# Mutational analysis of a nanobody designed against a bifunctional sulfur carrier protein/thiazole synthase

The target was the bifunctional sulfur carrier protein/thiazole synthase protein from the Terrabacteria group, possibly a single domain of it.

Target sequence: MKVTIAGNVKDIKEGTTLAQLVVDEKVENPEYVTVTVNDDFVENHDLANVTLKENDVVEFLYFMGGGSF

Starting nanobody (VHH), numbered sequentially along the chain: QVQLVESGGGLVQAGGSLRLSCAASGFTFSSYRMAWFRRAPGKEREFVAAITRRSPSAYYTDSVKGRFTISRDHAKNTVSLQMNSLRPEDTAVYYCARDKGGPYLSSEEDYDYWGQGTRVTVSA

Co-folded model of the target and the binder:
């Protein structure tokens, strides 16, 4: 299925979770990354609970210091 | 000719409220994440809140969560910051900023355009 990852369209396996994507994309500091899917924030502890869909748009973001959604 | 113009600052007593507004022009507003930063006297400018390109997904620094609400209005090309339960430590110049698409949203380096700021003073 096609997903946009950090601005690049990629073909990924159906059923891929955000947690698996962070590993597959070799994201720096994976325990601290914040992810957006279709411009919505997903907390790091929820990454395994989100499965990607066709045409999803994913970004990897970082917030320095404390904060929350 | 990107412009960001903040307004709504002023003097308020502790426990009070203010609403800041940021008027944006010269760019496609809906294509950019936006943020508020602040600079307290004698300190470095620090992150307050960010909003995604499409509301209502937002992120707040810990010290303002539950008291401040960032929002945006695509019809008016404005970003707002509703500040409730204000404290003396919220005293600062508040800046509106446009994200340039980098991954570090709490860092000034991720922002390419800034307003001139609006002063907020919270008296004890």
């Amino acid at each position: 299925m096609k997903v946009t990852i950090a601005g690049n369209v990629k073909d990924i396996k159906e059923g891929t979770t955000l947690a698996q994507l962070v590993v597959d994309e070799k994201v720096e500091n994976p325990e601290y990354v914040t992810v957006t899917v279709n411009d919505d924030f997903v907390e790091n502890h929820d990454l395994a609970n989100v499965t990607l869909k066709e045409n999803d748009v994913v970004e990897f973001l970082y917030f320095m210091g404390g904060g929350s959604f | 000719q990107v412009q960001l113009v903040e307004s709504g600052g002023g003097l308020v007593q502790a426990g009070g409220s203010l609403r800041l507004s940021c008027a944006a022009s010269g760019f496609t507003f809906s294509s950019y994440r936006m943020a508020w930063f602040r600079r307290a006297p004698g300190k470095e400018r620090e992150f307050v809140a960010a909003i995604t390109r499409r509301s209502p997904s937002a992120y707040y620094t810990d010290s303002v969560k539950g008291r401040f609400t960032i929002s945006r209005d695509h019809a008016k090309n404005t970003v707002s910051l509703q500040m409730n339960s204000l404290r003396p430590e919220d005293t600062a110049v508040y800046y509106c900023a446009r994200d340039k698409g980098g991954p570090y949203l709490s860092s000034e380096e991720d922002y390419d355009y800034w307003g001139q700021g609006t002063r907020v003073t919270v008296s004890a």

None of these binders was made or assayed, and all structures and binding outcomes are computed predictions.

(1) The first mutant combined Y104F and L105S in CDR3 and underperformed the starting design in silico. Originally, binder Tyr104 lay against target Tyr62, while binder Leu105 contacted target Leu61 and Phe63 and shared a backbone hydrogen bond with Tyr62. The mutant could not be placed reliably on the target. Losing leucine's nonpolar surface was a plausible cause, although the mutations were not separated. The starting design remained the incumbent.

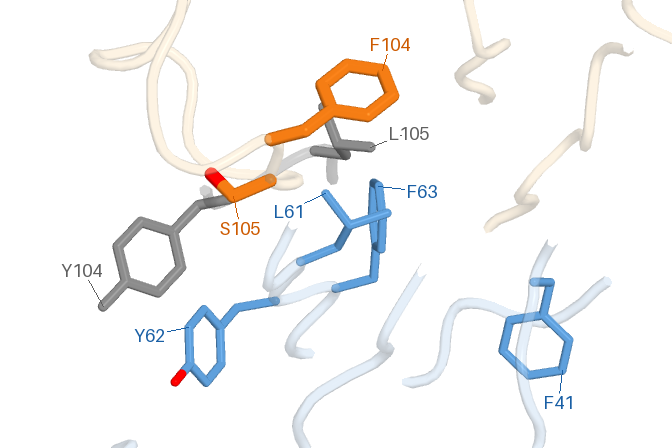
L105S and Y104F, with old side chains in gray, new ones in orange, and target Phe41, Leu61, Tyr62 and Phe63 in blue. Each close-up shows one of several predicted models, with close polar atoms joined by dashes; only those that persist from model to model count as bonds in the text.

(2) P56S and Y59W, both in CDR2, gave a large predicted gain. Binder Pro56 had made no persistent contact, whereas serine hydrogen-bonded to target Asp40 and the Asp39 backbone. Binder Trp59 gave up tyrosine's hydrogen bond to the target Gly67 backbone, but stayed against Phe41, Phe63, Gly67, Ser68 and Phe69 and also reached Thr34. The broader ring, the new polar bonds or both may have helped. This mutant became the incumbent.

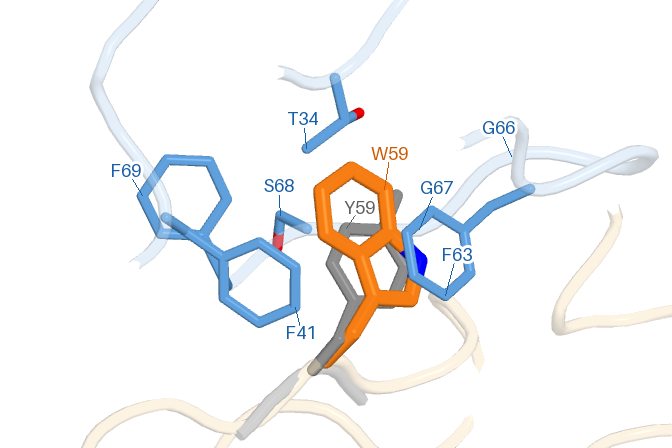
Y59W with target Thr34, Phe41, Phe63 and Gly66 to Phe69.

(3) With R33L in CDR1, predicted binding was much weaker. Binder Arg33 had formed a salt bridge with target Glu59, and the leucine variant yielded no dependable model of the complex. A hydrocarbon side chain presumably deprived that carboxylate of a polar partner.

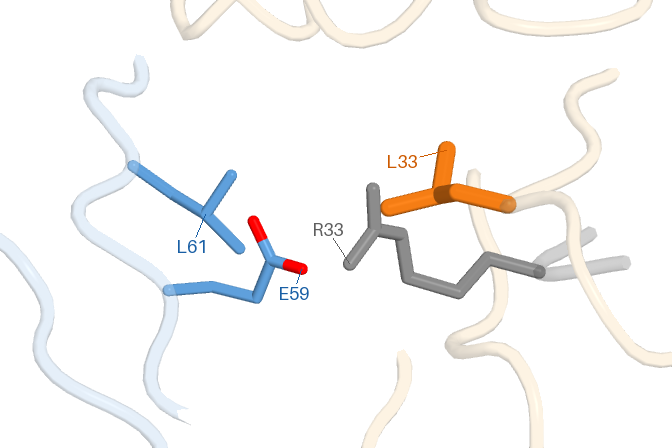
R33L beside target Glu59 and Leu61.

(4) The CDR2 pair R53K and S57L was computed to be strongly unfavorable. Binder Arg53 had formed salt bridges with target Asp39 and Glu59, and binder Ser57 had rested against target Phe41 while hydrogen-bonding to its backbone. The mutant's binding mode was uncertain. Lysine keeps the charge but lacks arginine's branched head, and leucine has no hydroxyl, so either mutation could have been responsible.

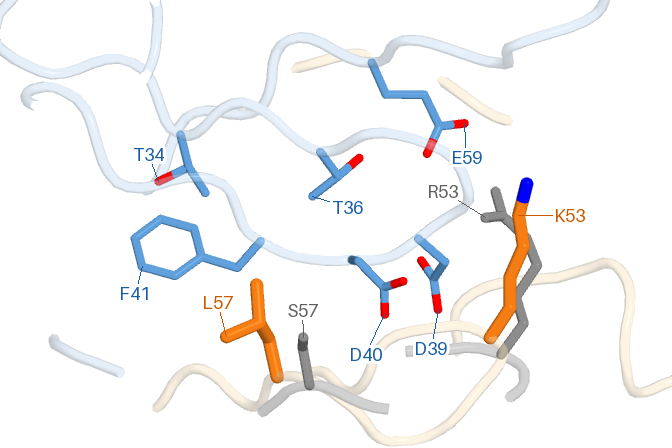
R53K and S57L near target Asp39, Asp40, Phe41 and Glu59.

(5) Combining T52V in CDR2 with S106K in CDR3 produced a large predicted loss. Binder Thr52 had contacted target Asp39 and Phe41 and bonded to the Asp39 backbone; binder Ser106 had touched target Phe63 and bonded to the Met64 backbone. No trustworthy complex emerged. Each mutation removed a small hydroxyl side chain, a type well suited to approaching exposed main chain, but their individual costs were unresolved.

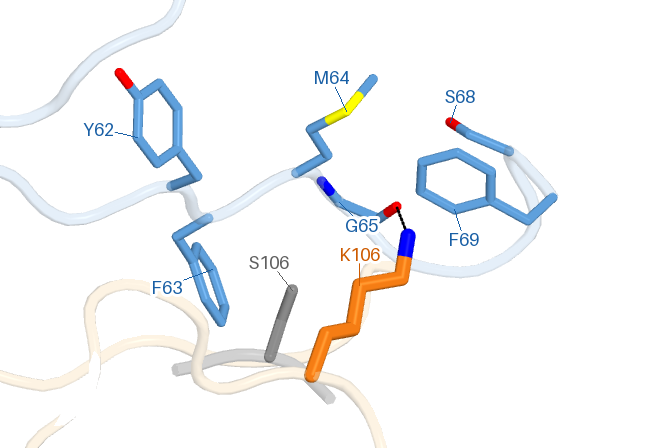
S106K with target Tyr62 to Gly65, Ser68 and Phe69.

(6) Y104M, alone in CDR3, underperformed the incumbent in silico. Methionine kept the contact with target Tyr62 and added one with target Met64, so the contacts did not readily explain the loss. An aromatic ring may suit Tyr62 better than a flexible chain does.

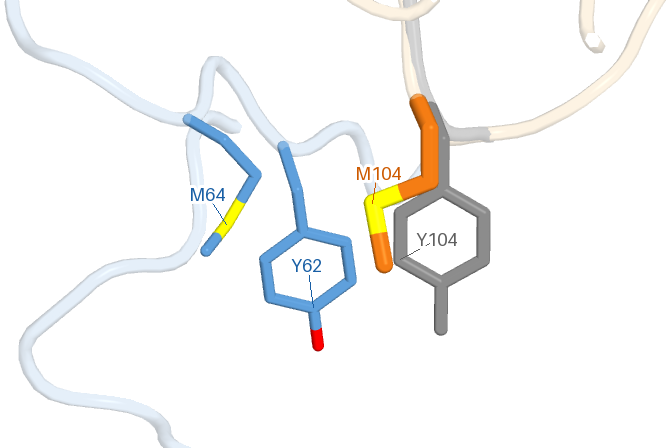
Y104M beside target Tyr62 and Met64.

(7) For S57D in CDR2 with G102K in CDR3, predicted binding was far weaker. Binder Ser57 had bonded to the target Phe41 backbone, while binder Gly102 had only grazed target Leu61. The mutant had no well-defined placement. Aspartate may have been repelled by target Asp39 and Asp40, or lysine may have strained a loop that relied on glycine's flexibility.

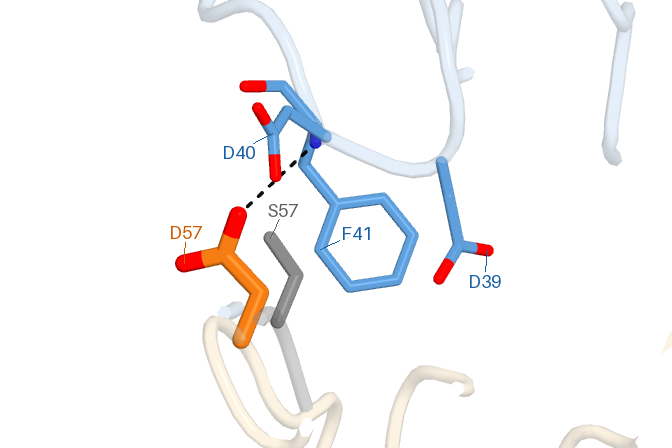
S57D near target Asp39, Asp40 and Phe41.

(8) The mutant carrying R33H in CDR1 and D110E in CDR3 outperformed the incumbent in silico. Binder His33 replaced the salt bridge to target Glu59 with a hydrogen bond, suggesting that a polar partner sufficed there. Binder residue 110 made no lasting contact before or after. Elsewhere, binder Pro103 settled against target Tyr62, and binder Arg53 lost its interactions with target Asp39. These mixed changes did not clearly explain the gain or assign it to either mutation. Both were carried forward.

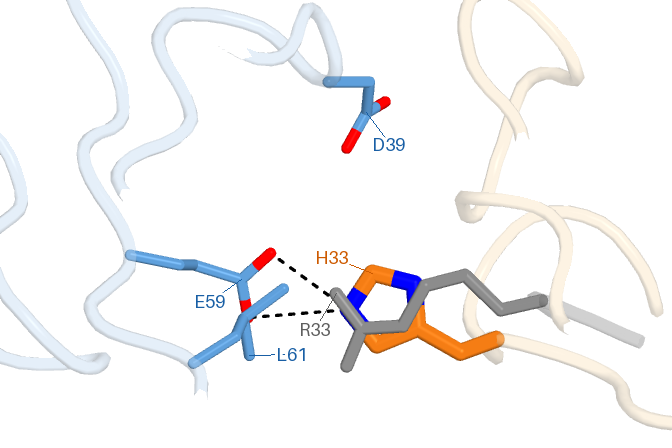
R33H with target Asp39, Glu59 and Leu61.

(9) S57V in CDR2 and Y104M in CDR3 together brought a large predicted loss. The incumbent's Ser57 and Tyr104 had engaged target Phe41 and Tyr62, respectively, but the mutant's contacts could not be established. Y104M had already been unfavorable on the previous incumbent, and valine, whose side chain cannot hydrogen-bond, probably added to the penalty.

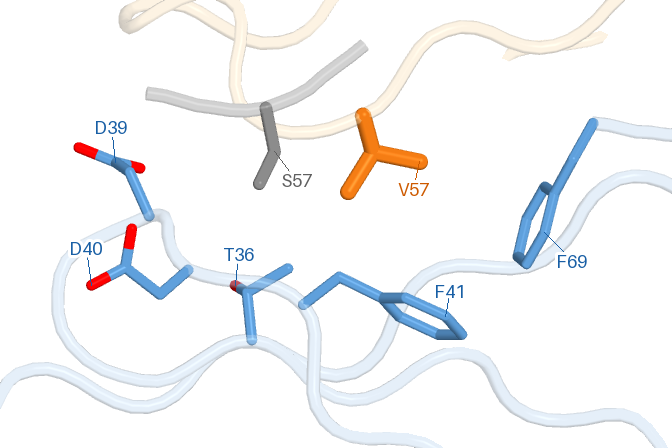
S57V near target Thr36, Asp39, Asp40, Phe41 and Phe69.

(10) S56N in CDR2 with L105I in CDR3 was computed to be highly unfavorable. In this incumbent, binder Ser56 had no stable contact; asparagine bonded to the target Asn38 backbone and touched Asp39, to which the backbone of binder Arg53 also regained a hydrogen bond. Binder Ile105 preserved the backbone bond with target Tyr62 and the contact with Phe63, but lost Leu61. The added polar bonds thus accompanied a loss, possibly because isoleucine, branching closer to the backbone, fitted the nonpolar patch poorly. Neither mutation was isolated.

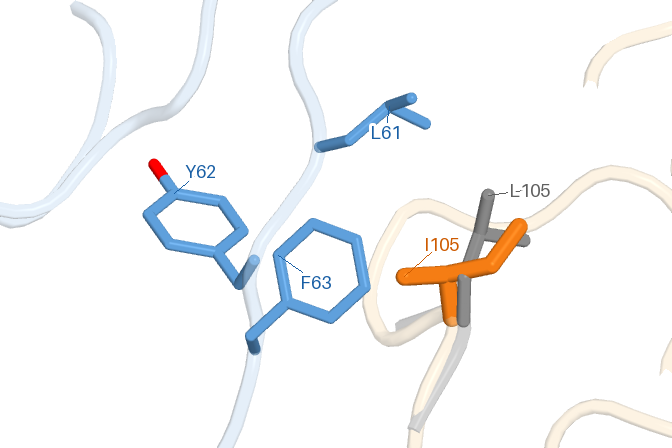
L105I beside target Leu61, Tyr62 and Phe63.

(11) The single CDR2 mutation S57Y made predicted binding much weaker. Serine had sat against target Phe41 and bonded to its backbone, whereas tyrosine gave no credible bound arrangement. Keeping a hydroxyl was apparently insufficient when it came at the end of a bulky ring.

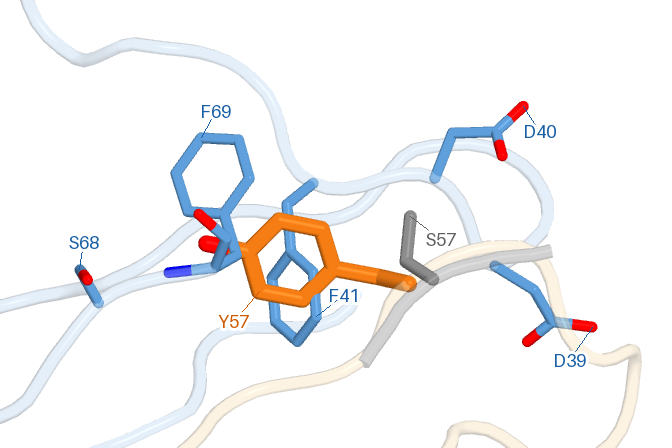
S57Y laid onto the earlier design's pose, with target Asp39 to Phe41, Ser68 and Phe69.

(12) S57R, also alone, greatly underperformed the incumbent in silico. A positive charge might have complemented target Asp39 and Asp40, yet the mutant could not be positioned with confidence. This suggested that serine's small size and its bond to the target Phe41 backbone mattered more than charge.

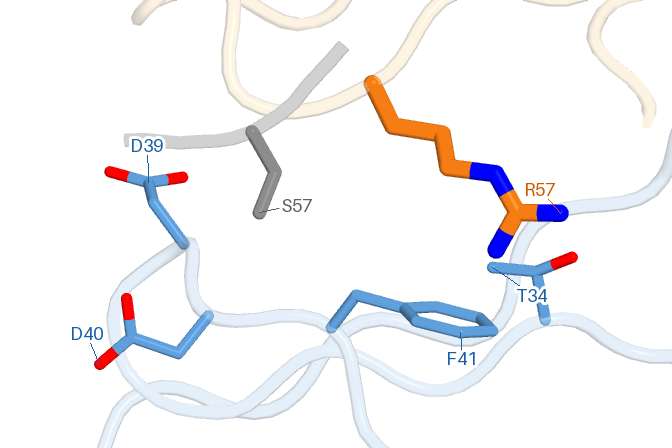
S57R near target Thr34, Asp39, Asp40 and Phe41.

(13) Pairing A50M with S57Y in CDR2 led to a large predicted loss. Binder Ala50 had only brushed target Phe63, and binder Ser57 had engaged target Phe41; the new interface was unresolved. Because S57Y alone had been similarly costly, this mutant revealed little about the methionine.

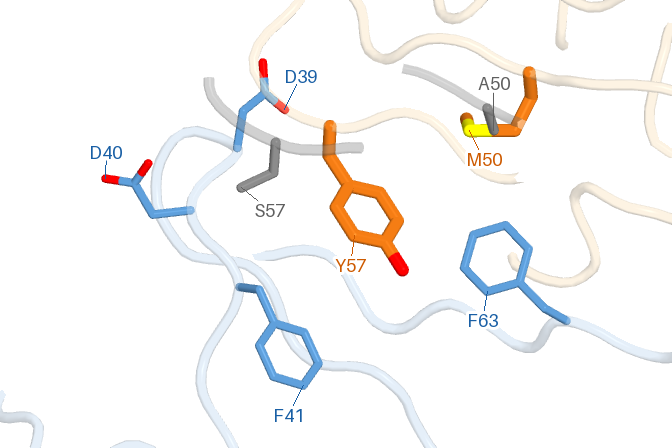
S57Y and A50M with target Asp39, Asp40, Phe41 and Phe63.

(14) With S56A in CDR2 and Y104R in CDR3, predicted binding was far weaker. Binder Ser56 had held no persistent contact, whereas binder Tyr104 had leaned on target Tyr62. Exchanging that ring for a charged chain seemed the likelier cause, but without a reliable complex or separate mutants this remained an inference.

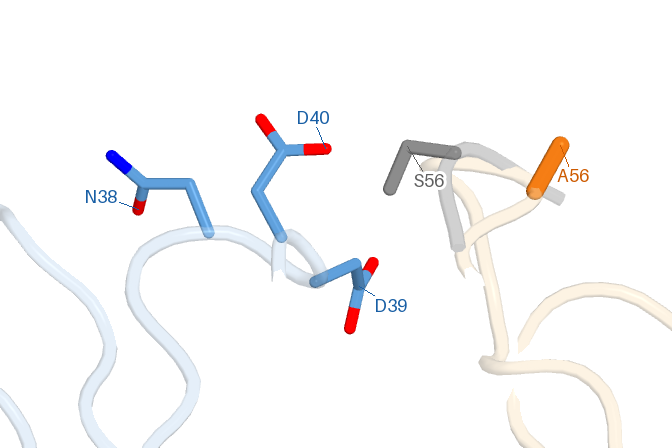
S56A laid onto the earlier design's pose, with target Asn38, Asp39 and Asp40.

(15) T52Y in CDR2 was computed to be strongly unfavorable. Binder Thr52 had fitted against target Asp39 and Phe41 while bonding to the Asp39 backbone, and no convincing complex was obtained with tyrosine. As with the earlier valine-containing mutant, the result was consistent with a site needing both compactness and a hydroxyl.

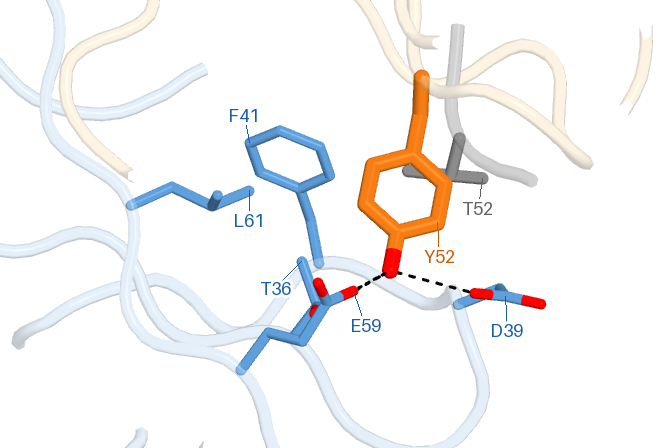
T52Y with target Thr36, Asp39, Phe41, Glu59 and Leu61.

(16) A50M, alone in CDR2, gave a predicted gain. Where alanine had scarcely reached target Phe63, methionine lay against both Phe41 and Phe63, and binder Arg53 recovered its salt bridge with target Asp39. The longer, flexible nonpolar chain probably filled space beside the aromatic rings. The result also pointed to S57Y as the liability in mutant 13. This mutant became the incumbent.

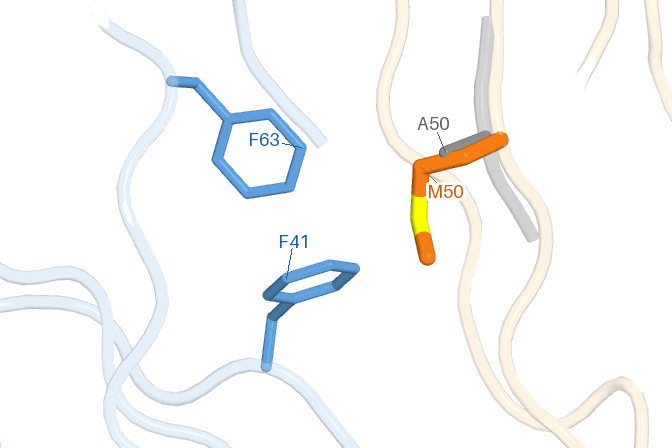
A50M beside target Phe41 and Phe63.

(17) The mutant with R53Y in CDR2 and P103W in CDR3 underperformed in silico. Binder Tyr53 touched target Asp39 but lost the salt bridges to Asp39 and Glu59. Binder Trp103 kept the contact and backbone bond with target Tyr62 and extended to Ala6 and Phe60, while binder Thr52, Arg54 and Ser55 gained interactions with target Asp39. These additions may have failed to offset the lost charge pairing, although the mutations were not examined separately.

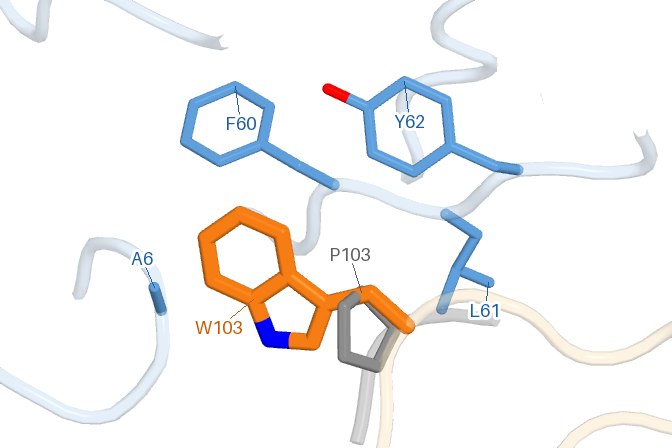
P103W with target Ala6, Phe60, Leu61 and Tyr62.

The best design overall was mutant 16, carrying R33H, A50M, P56S, Y59W and D110E. Its predicted binding was far stronger than that of the starting design, and its interface was modelled with confidence.

Final sequence: QVQLVESGGGLVQAGGSLRLSCAASGFTFSSYHMAWFRRAPGKEREFVAMITRRSSSAWYTDSVKGRFTISRDHAKNTVSLQMNSLRPEDTAVYYCARDKGGPYLSSEEEYDYWGQGTRVTVSA

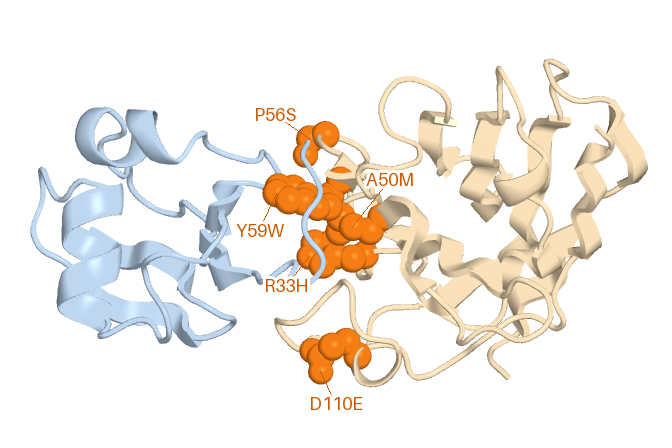
The final complex, with the target in pale blue, the binder in pale orange and side chains differing from the start as orange spheres.

Taken together, the predictions favored generous nonpolar coverage of target Phe41 and Phe63. Binder Met50 and Trp59 contacted both rings, Phe47 adjoined the latter, and binder Leu105 spanned target Leu61 and Phe63. Tyrosine was the preferred residue at binder position 104, against target Tyr62. Main-chain hydrogen bonds linked binder Pro103 and Leu105 to that same target residue, while binder Ser106 bonded to the target Met64 backbone. Framework residues Tyr60, Asp62 and Lys65 of the binder held the target's Gly67 to Phe69 tail through further hydrogen bonds.

Around the target's acidic Asp39, Asp40 and Glu59, the predictions favored polar partners on the binder: a hydrogen-bonding residue at position 33, arginines forming salt bridges at 53 and 54, and small hydroxyl side chains at 52, 56 and 57. Binder Ser56 again bonded to target Asp39 and Asp40 in the final model.

The clearest change to avoid was replacing binder Ser57, since every mutant that did so suffered a large predicted loss. Leucine at binder position 33, tyrosine at 52 and methionine at 104 were each unfavorable alone, whereas the evidence against altering binder Arg53, Leu105 and Ser106 came only from paired mutations. Extra contacts did not by themselves ensure a gain; the predictions favored extending nonpolar contact while keeping polar partners for the target's carboxylates and exposed backbone.